Editing a nanobody against a DUF2442 domain-containing protein

The target, a DUF2442 domain-containing protein from unclassified Spirochaetota: MLKIKDIKWVNGYKIKVLFDGNNEKICDLSDFLEKGDFVELKDISLFKQFRNTGLSIEWPNELDLSSDTLFYIGN

The starting binder, a nanobody (VHH): EVQLQASGGGLVQPGGSLRLSCAASGISVDSYRMSWYRQAPGKQREVVATITPKNRTFYQDSVEGRFTISRDMAKNTVYLQMNSLKPEDTAVYFCNAFERSGSRSNYWGQGTQVTVSS

The two are predicted to dock like this:
Amino acid sequence: MLKIKDIKWVNGYKIKVLFDGNNEKICDLSDFLEKGDFVELKDISLFKQFRNTGLSIEWPNELDLSSDTLFYIGN
Amino acid sequence: EVQLQASGGGLVQPGGSLRLSCAASGISVDSYRMSWYRQAPGKQREVVATITPKNRTFYQDSVEGRFTISRDMAKNTVYLQMNSLKPEDTAVYFCNAFERSGSRSNYWGQGTQVTVSS
Repeated sequence: MLKIKDIKWVNGYKIKVLFDGNNEKICDLSDFLEKGDFVELKDISLFKQFRNTGLSIEWPNELDLSSDTLFYIGN
Repeated sequence: EVQLQASGGGLVQPGGSLRLSCAASGISVDSYRMSWYRQAPGKQREVVATITPKNRTFYQDSVEGRFTISRDMAKNTVYLQMNSLKPEDTAVYFCNAFERSGSRSNYWGQGTQVTVSS
């Protein structure tokens, strides 16, 4: 539901997500990378090859995280 | 036996263009996640562009808008069209095929050198 205006890589496994309404959060995705198919994203070049779908972030290995998830875990 | 044959590299001036080709045998390029990687001297190999079986494309920020990954099913070949080339694009470029499901097979082609120099 919450729209994502922009996603920028910060450093490591952190991204900066700008939500609609000018709400900006830093999301640390390190904990996700310990499990399942997310382990592949430990390759930093693959992690940085993300795409903003408008309602999610998605990666070339077909994994995604919803805007609601990003909002919840963001600071 | 899976083989990936990369070609199309060369020496080009800044602002120029090259098209890399990755001809595949032993797999169908529409069934695998196909990627181009590059490795510059003294740097780690990094993914530059990816096309998935569902035709989604992904690019490294530094090449987005300049590079285009595509595939030709009739020739079983993946391409990387590289426009507006810069000296920092100088690297050996590698073709990669990855099967996410099943065996999780990972195949690499031999590299093709791209040199961008005035």

The site comprised target residues D37, E40, S45 and L46 in helices, E58, W59, E62 and L63 in strands, and D43, Q49, F50, R51, P60 and N61 in loops. Numbering is sequential along each chain, without an antibody scheme. All structures, and all judgments of whether binding rose, fell or held, were computed rather than measured. Each mutant was made from the best design so far, called the template.

In the first mutant, R33I in CDR1 and Y59A in CDR2 strengthened predicted binding. Binder R33 had formed a salt bridge with target E40 and rested on P60, whereas I33 lay against target N61 and E62. Position 59 only grazed target Q49 before and after. Binder T52 and F98 gained contact with target E62 and E40 respectively, while hydrogen bonding to target Q49 passed from binder V48 and T50 to V47. The shorter isoleucine may have let the binder settle differently. Both edits were carried forward.

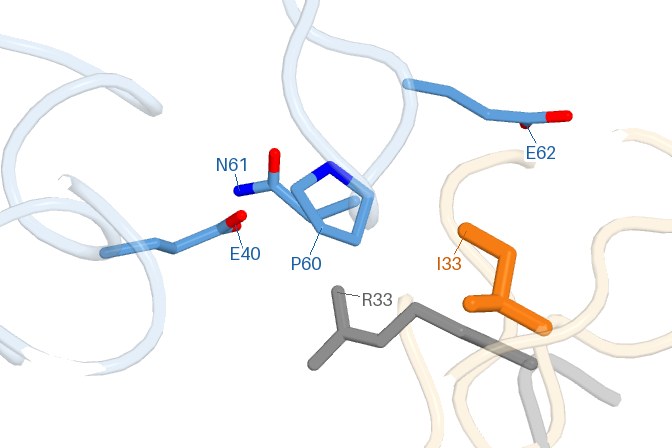
R33I with target E40, P60, N61 and E62, showing the old side chain in gray, the new one in orange and target residues in blue. Throughout, dashed lines are the polar contacts of just the one model drawn; the text counts only contacts that most of the models share.

The computed effect of P53R in CDR2 with S105A in CDR3 was positive. Proline had only brushed target E62, but arginine formed a salt bridge and a backbone hydrogen bond with it. Unlike proline, arginine offers both a positive charge and a backbone NH. Position 105 had no stable target contact in either form, making R53 the likelier contributor. Both edits entered the template.

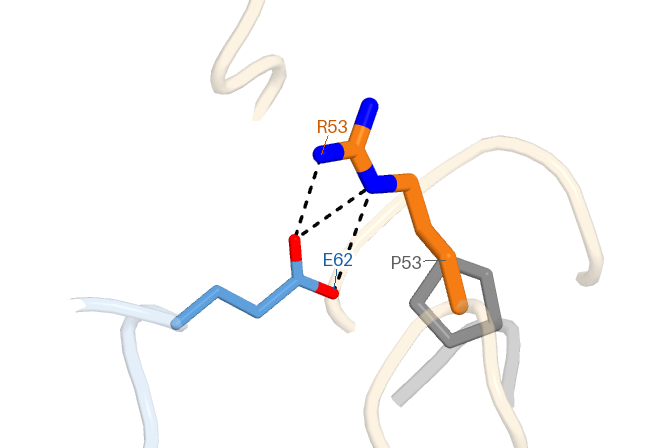
P53R beside target E62.

Taken together, the CDR3 edits R100K and R104L appeared to disfavor modelled binding strongly. Both arginines had formed salt bridges with target D37 and E40. K100 kept the bridge to D37 and a hydrogen bond to the target N61 backbone, while L104 merely leaned on D37. Losing charge pairing at this acidic patch probably hurt, and the template stayed as it was.

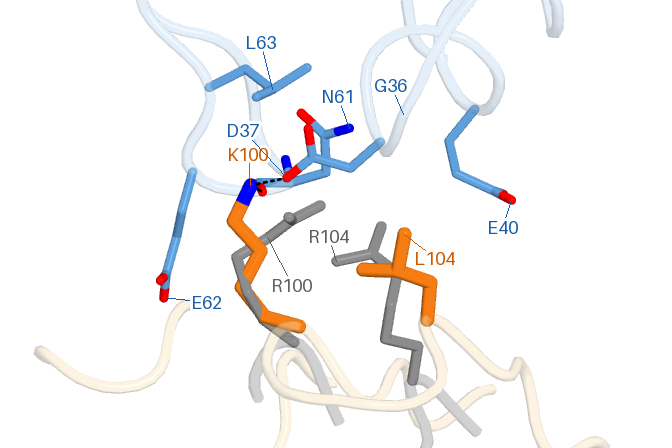
R100K and R104L with target D37, E40, N61, E62 and L63.

According to the structural model, A59Y in CDR2 with E99N in CDR3 left binding about the same. The restored tyrosine only skimmed target Q49 and R51, and position 99 made no lasting contact either way, although binder R100 gained packing against target D37. Both positions seemed peripheral, and neither edit was kept.

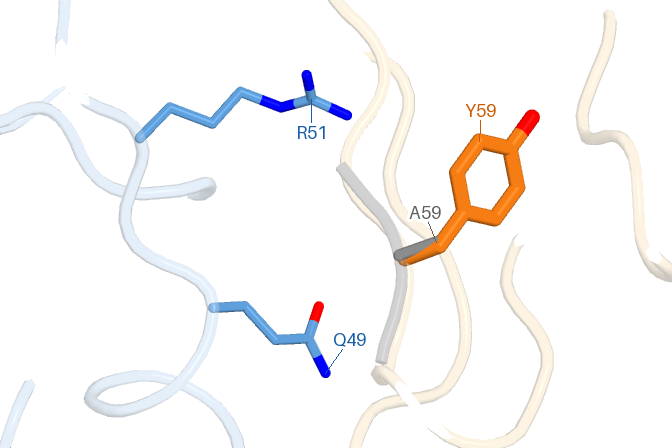
A59Y with target Q49 and R51.

The mutant carrying T50K and R53Y, both in CDR2, seemed in the prediction to bind far less strongly than the template. Binder T50 had sat against target P60, and R53 had paired with target E62. The mutant could not be placed reliably, so its contacts were unknown. Lysine may have been too long, and tyrosine lacked the charge for a salt bridge. The edits were dropped.

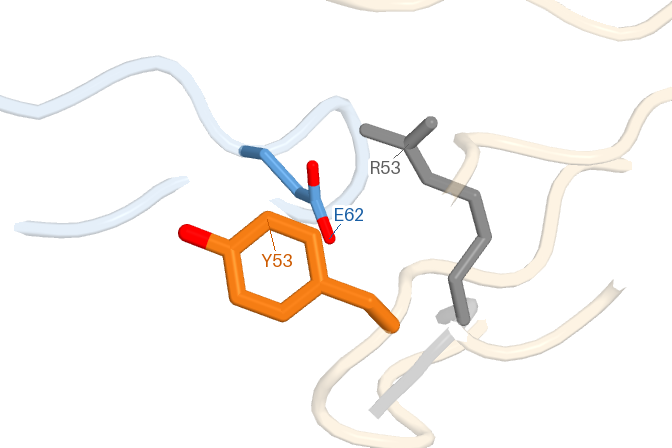
R53Y beside target E62.

Predicted binding after the CDR2 edits R53M and T57V was much weaker. M53 preserved the backbone hydrogen bond to target E62 but not the salt bridge, and V57 lost the backbone hydrogen bond that threonine had made to target R51. Either loss could have mattered. The template was unchanged.

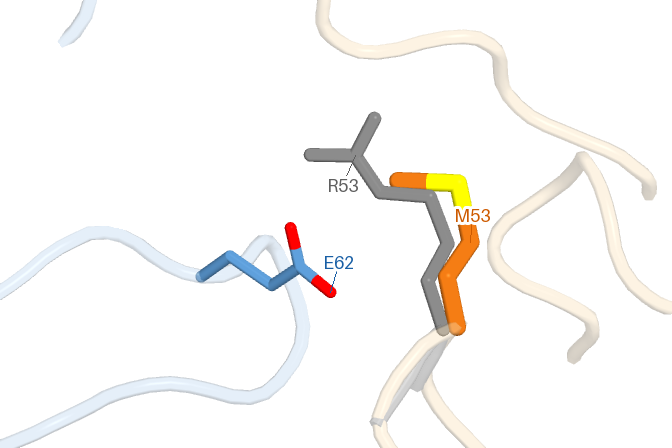
R53M beside target E62.

T50S and R53G in the binder's CDR2 greatly weakened computed binding. No dependable pose emerged. Serine lacked a methyl group that may have helped threonine fit against target P60, and glycine removed the charge facing target E62 while perhaps loosening the loop. Neither edit was retained.

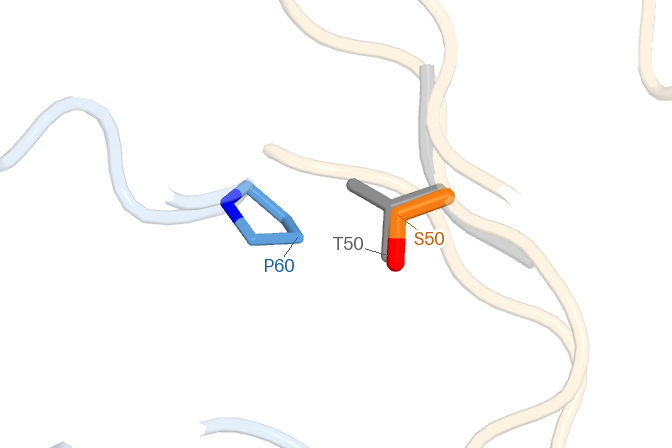
T50S beside target P60.

The predicted effect of I33R in CDR1 with T57P in CDR2 was strongly negative. R33 recovered its salt bridge with target E40, and the starting contacts with target Q49 returned. Meanwhile, binder T52 lost its packing on target E62, binder R53 its backbone hydrogen bond to that residue, and binder F98 its contact with target E40. P57 kept the backbone hydrogen bond to target R51. This reversal suggested that position 33 governed how the binder sat, though proline may have imposed its own cost. The template stood.

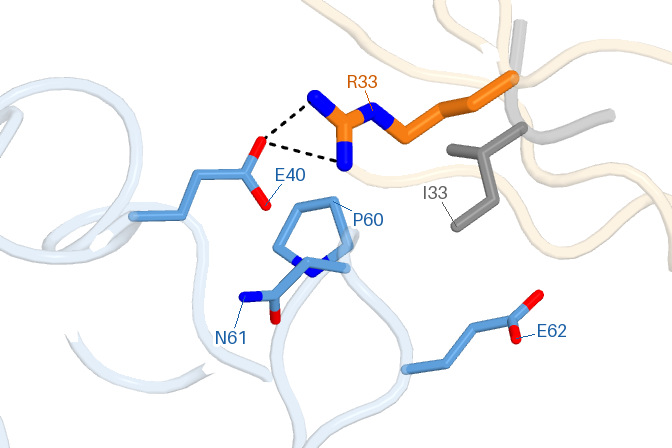
I33R with target E40, P60, N61 and E62.

As a pair, F58R and A59L in CDR2 appeared to disfavor computed binding heavily. Binder F58 had spread across target R51, E58, W59 and P60, while A59 had hardly reached the target. The mutant's placement was uncertain, but exchanging an aromatic ring for a positive charge near target R51 was a plausible cause. Both edits were discarded.

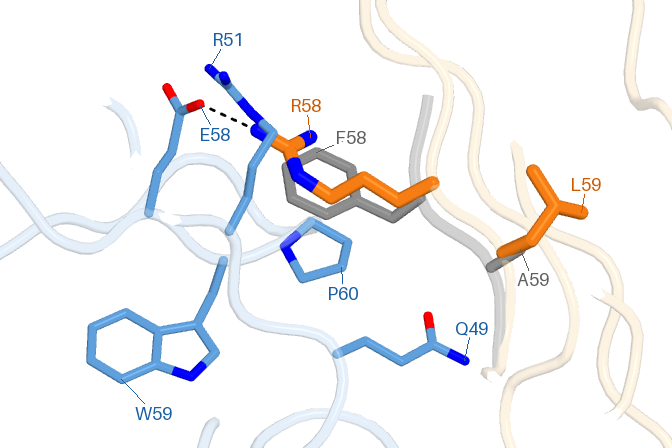
F58R and A59L with target Q49, R51, E58, W59 and P60.

According to the model, F58Y in CDR2 with R104K in CDR3 increased binding. Y58 still covered target R51, W59 and P60, though no longer E58, and added a hydrogen bond to the W59 backbone. K104 kept the salt bridge to target D37 but not E40, and binder R56 gained packing against target R51. Adding a hydroxyl while preserving the ring may explain the gain, although neither edit was tested alone. This mutant became the template.

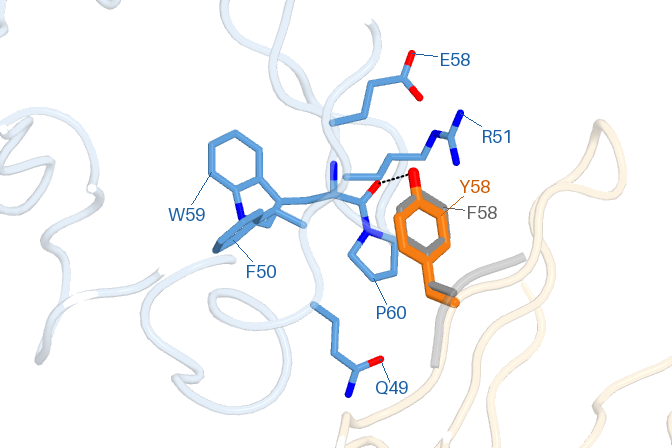
F58Y with target Q49, F50, R51, E58, W59 and P60.

The mutant with I33A in CDR1 and A59P in CDR2 was predicted to bind far less strongly than the new template. It had no trustworthy pose. Alanine may have been too small to replace isoleucine against target N61 and E62, and proline could have distorted the backbone even at a position with little target contact. Neither was carried forward.

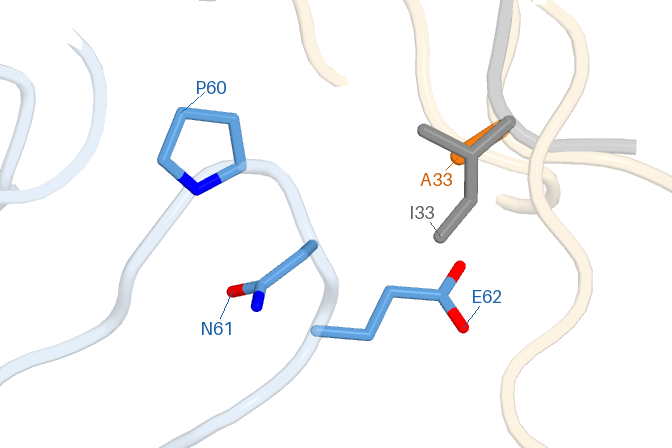
I33A with target P60, N61 and E62.

Modelled binding after Y58M in CDR2 and R100Y in CDR3 was much weaker. The new contacts could not be established. The edits removed both the ring lying on target R51, W59 and P60 and the charge paired with target D37 and E40, so either could have been responsible. The template was retained.

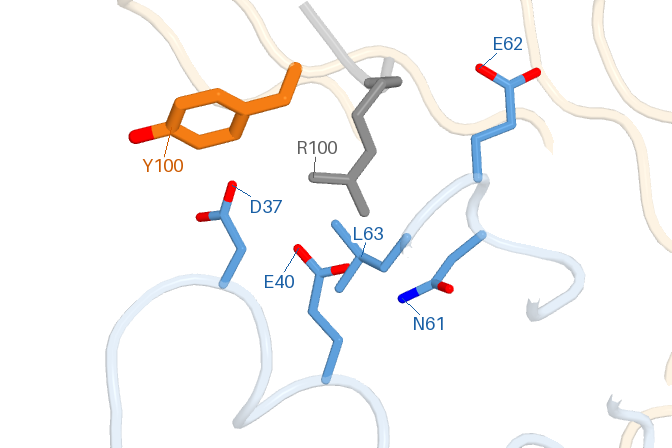
R100Y, with the mutant laid onto the template's pose, near target D37, E40, N61, E62 and L63.

T52S in CDR2 and F98Y in CDR3 sharply weakened predicted binding. Yet S52 still touched target E62, Y98 added a hydrogen bond to its packing against target E40, and binder R53 gained packing on target E62. The contacts did not explain the result, a reminder that an extra hydrogen bond guarantees nothing. The edits were set aside.

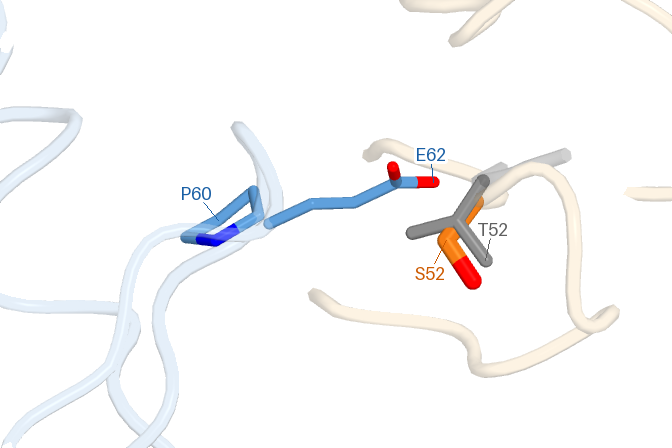
T52S with target P60 and E62.

The computed effect of the CDR3 edits F98H and R100H was strongly negative. H98 stayed against target E40 and hydrogen-bonded to it. H100 touched target D37 and L63 and kept the bond to the N61 backbone, but lost the salt bridges to D37 and E40. Histidine, being mostly uncharged at neutral pH, was probably a poor substitute for arginine here. The template did not change.

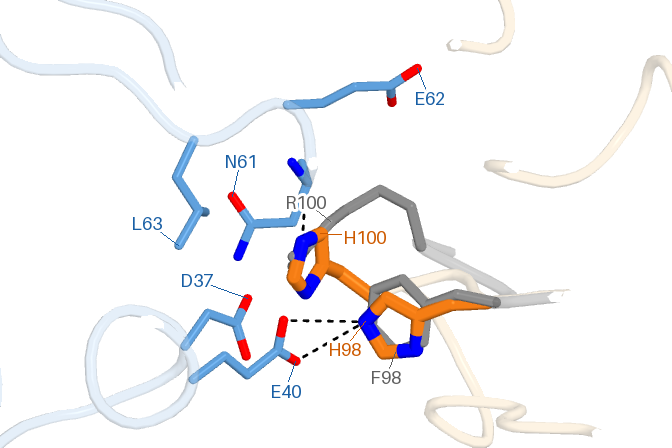
R100H and F98H with target D37, E40, N61, E62 and L63.

Taken together, I33Y in CDR1 and R56G in CDR2 appeared to disfavor predicted binding greatly. No reliable arrangement was found. Tyrosine may have crowded target N61 and E62, while glycine could not reproduce the salt bridge from binder R56 to target E58 or its packing against target R51. Both edits were dropped.

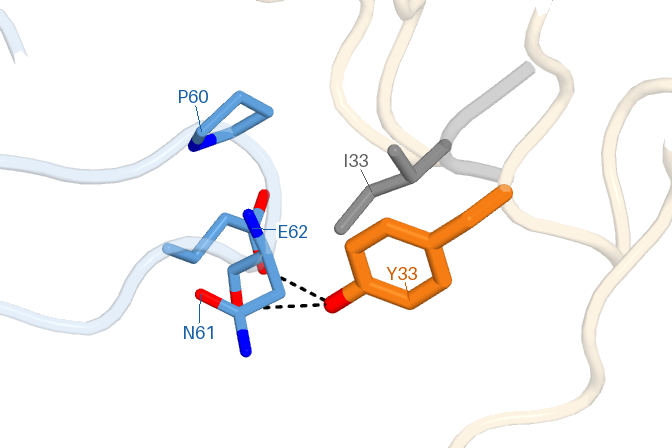
I33Y with target P60, N61 and E62.

According to the structural model, R56Y in CDR2 with F98Y in CDR3 decreased binding by a large margin. Y56 still lay against target R51 and removed the nearby like charge, but forfeited the salt bridge to target E58. Y98 again hydrogen-bonded to target E40. The lost bridge may have outweighed any relief from repulsion, but F98Y had also featured in an earlier large decline, so the cause remained open. Neither edit was kept.

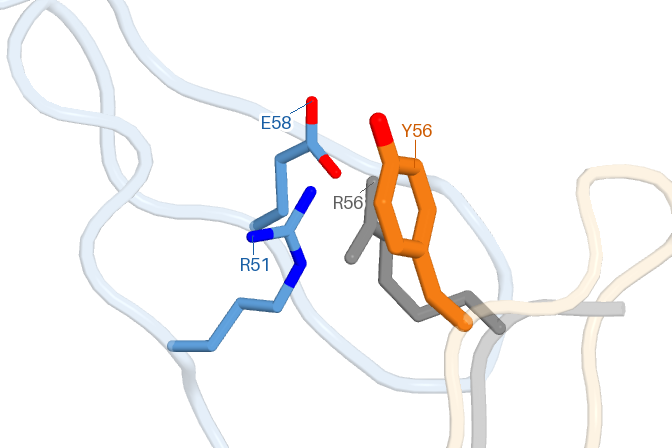
R56Y with target R51 and E58.

The best design overall was the tenth mutant, which carried R33I, P53R, F58Y, Y59A, R104K and S105A. Its interface was modelled with confidence, and its predicted binding was far better than that of the starting nanobody.

Its sequence: EVQLQASGGGLVQPGGSLRLSCAASGISVDSYIMSWYRQAPGKQREVVATITRKNRTYAQDSVEGRFTISRDMAKNTVYLQMNSLKPEDTAVYFCNAFERSGSKANYWGQGTQVTVSS

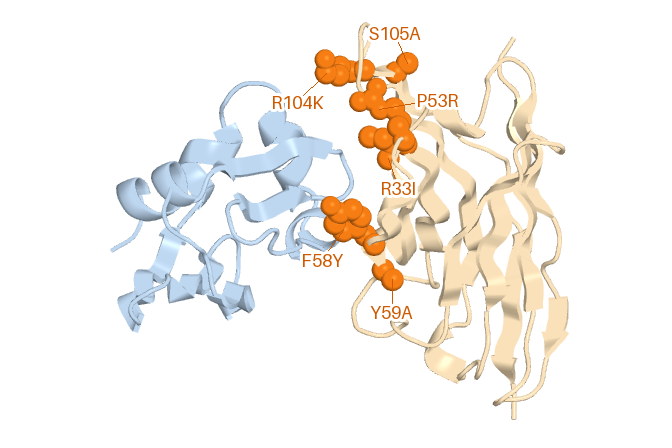
The whole final complex, with the target in pale blue, the binder in pale orange and the side chains that differ from the start as orange spheres.

For this target, the predictions favored positive binder side chains facing the acidic residues: R53 at target E62, R56 at target E58, R100 at target D37 and E40, and lysine or arginine at 104 beside target D37. They also favored an aromatic ring at binder position 58, with tyrosine able to bond to the target W59 backbone. Packing came from binder I33 against target N61 and E62, and from binder T50, T52 and F98 against target P60, E62 and E40 respectively. Framework V47 added backbone hydrogen bonds to target S45 and Q49.

Because edits came in pairs, these individual preferences remain inferences. With that caution, the predictions argued against removing those positive charges, losing the ring at binder position 58, placing alanine, arginine or tyrosine at 33, putting a polar ring at 98, replacing the threonines at 50 and 52, or introducing proline at 57 or 59.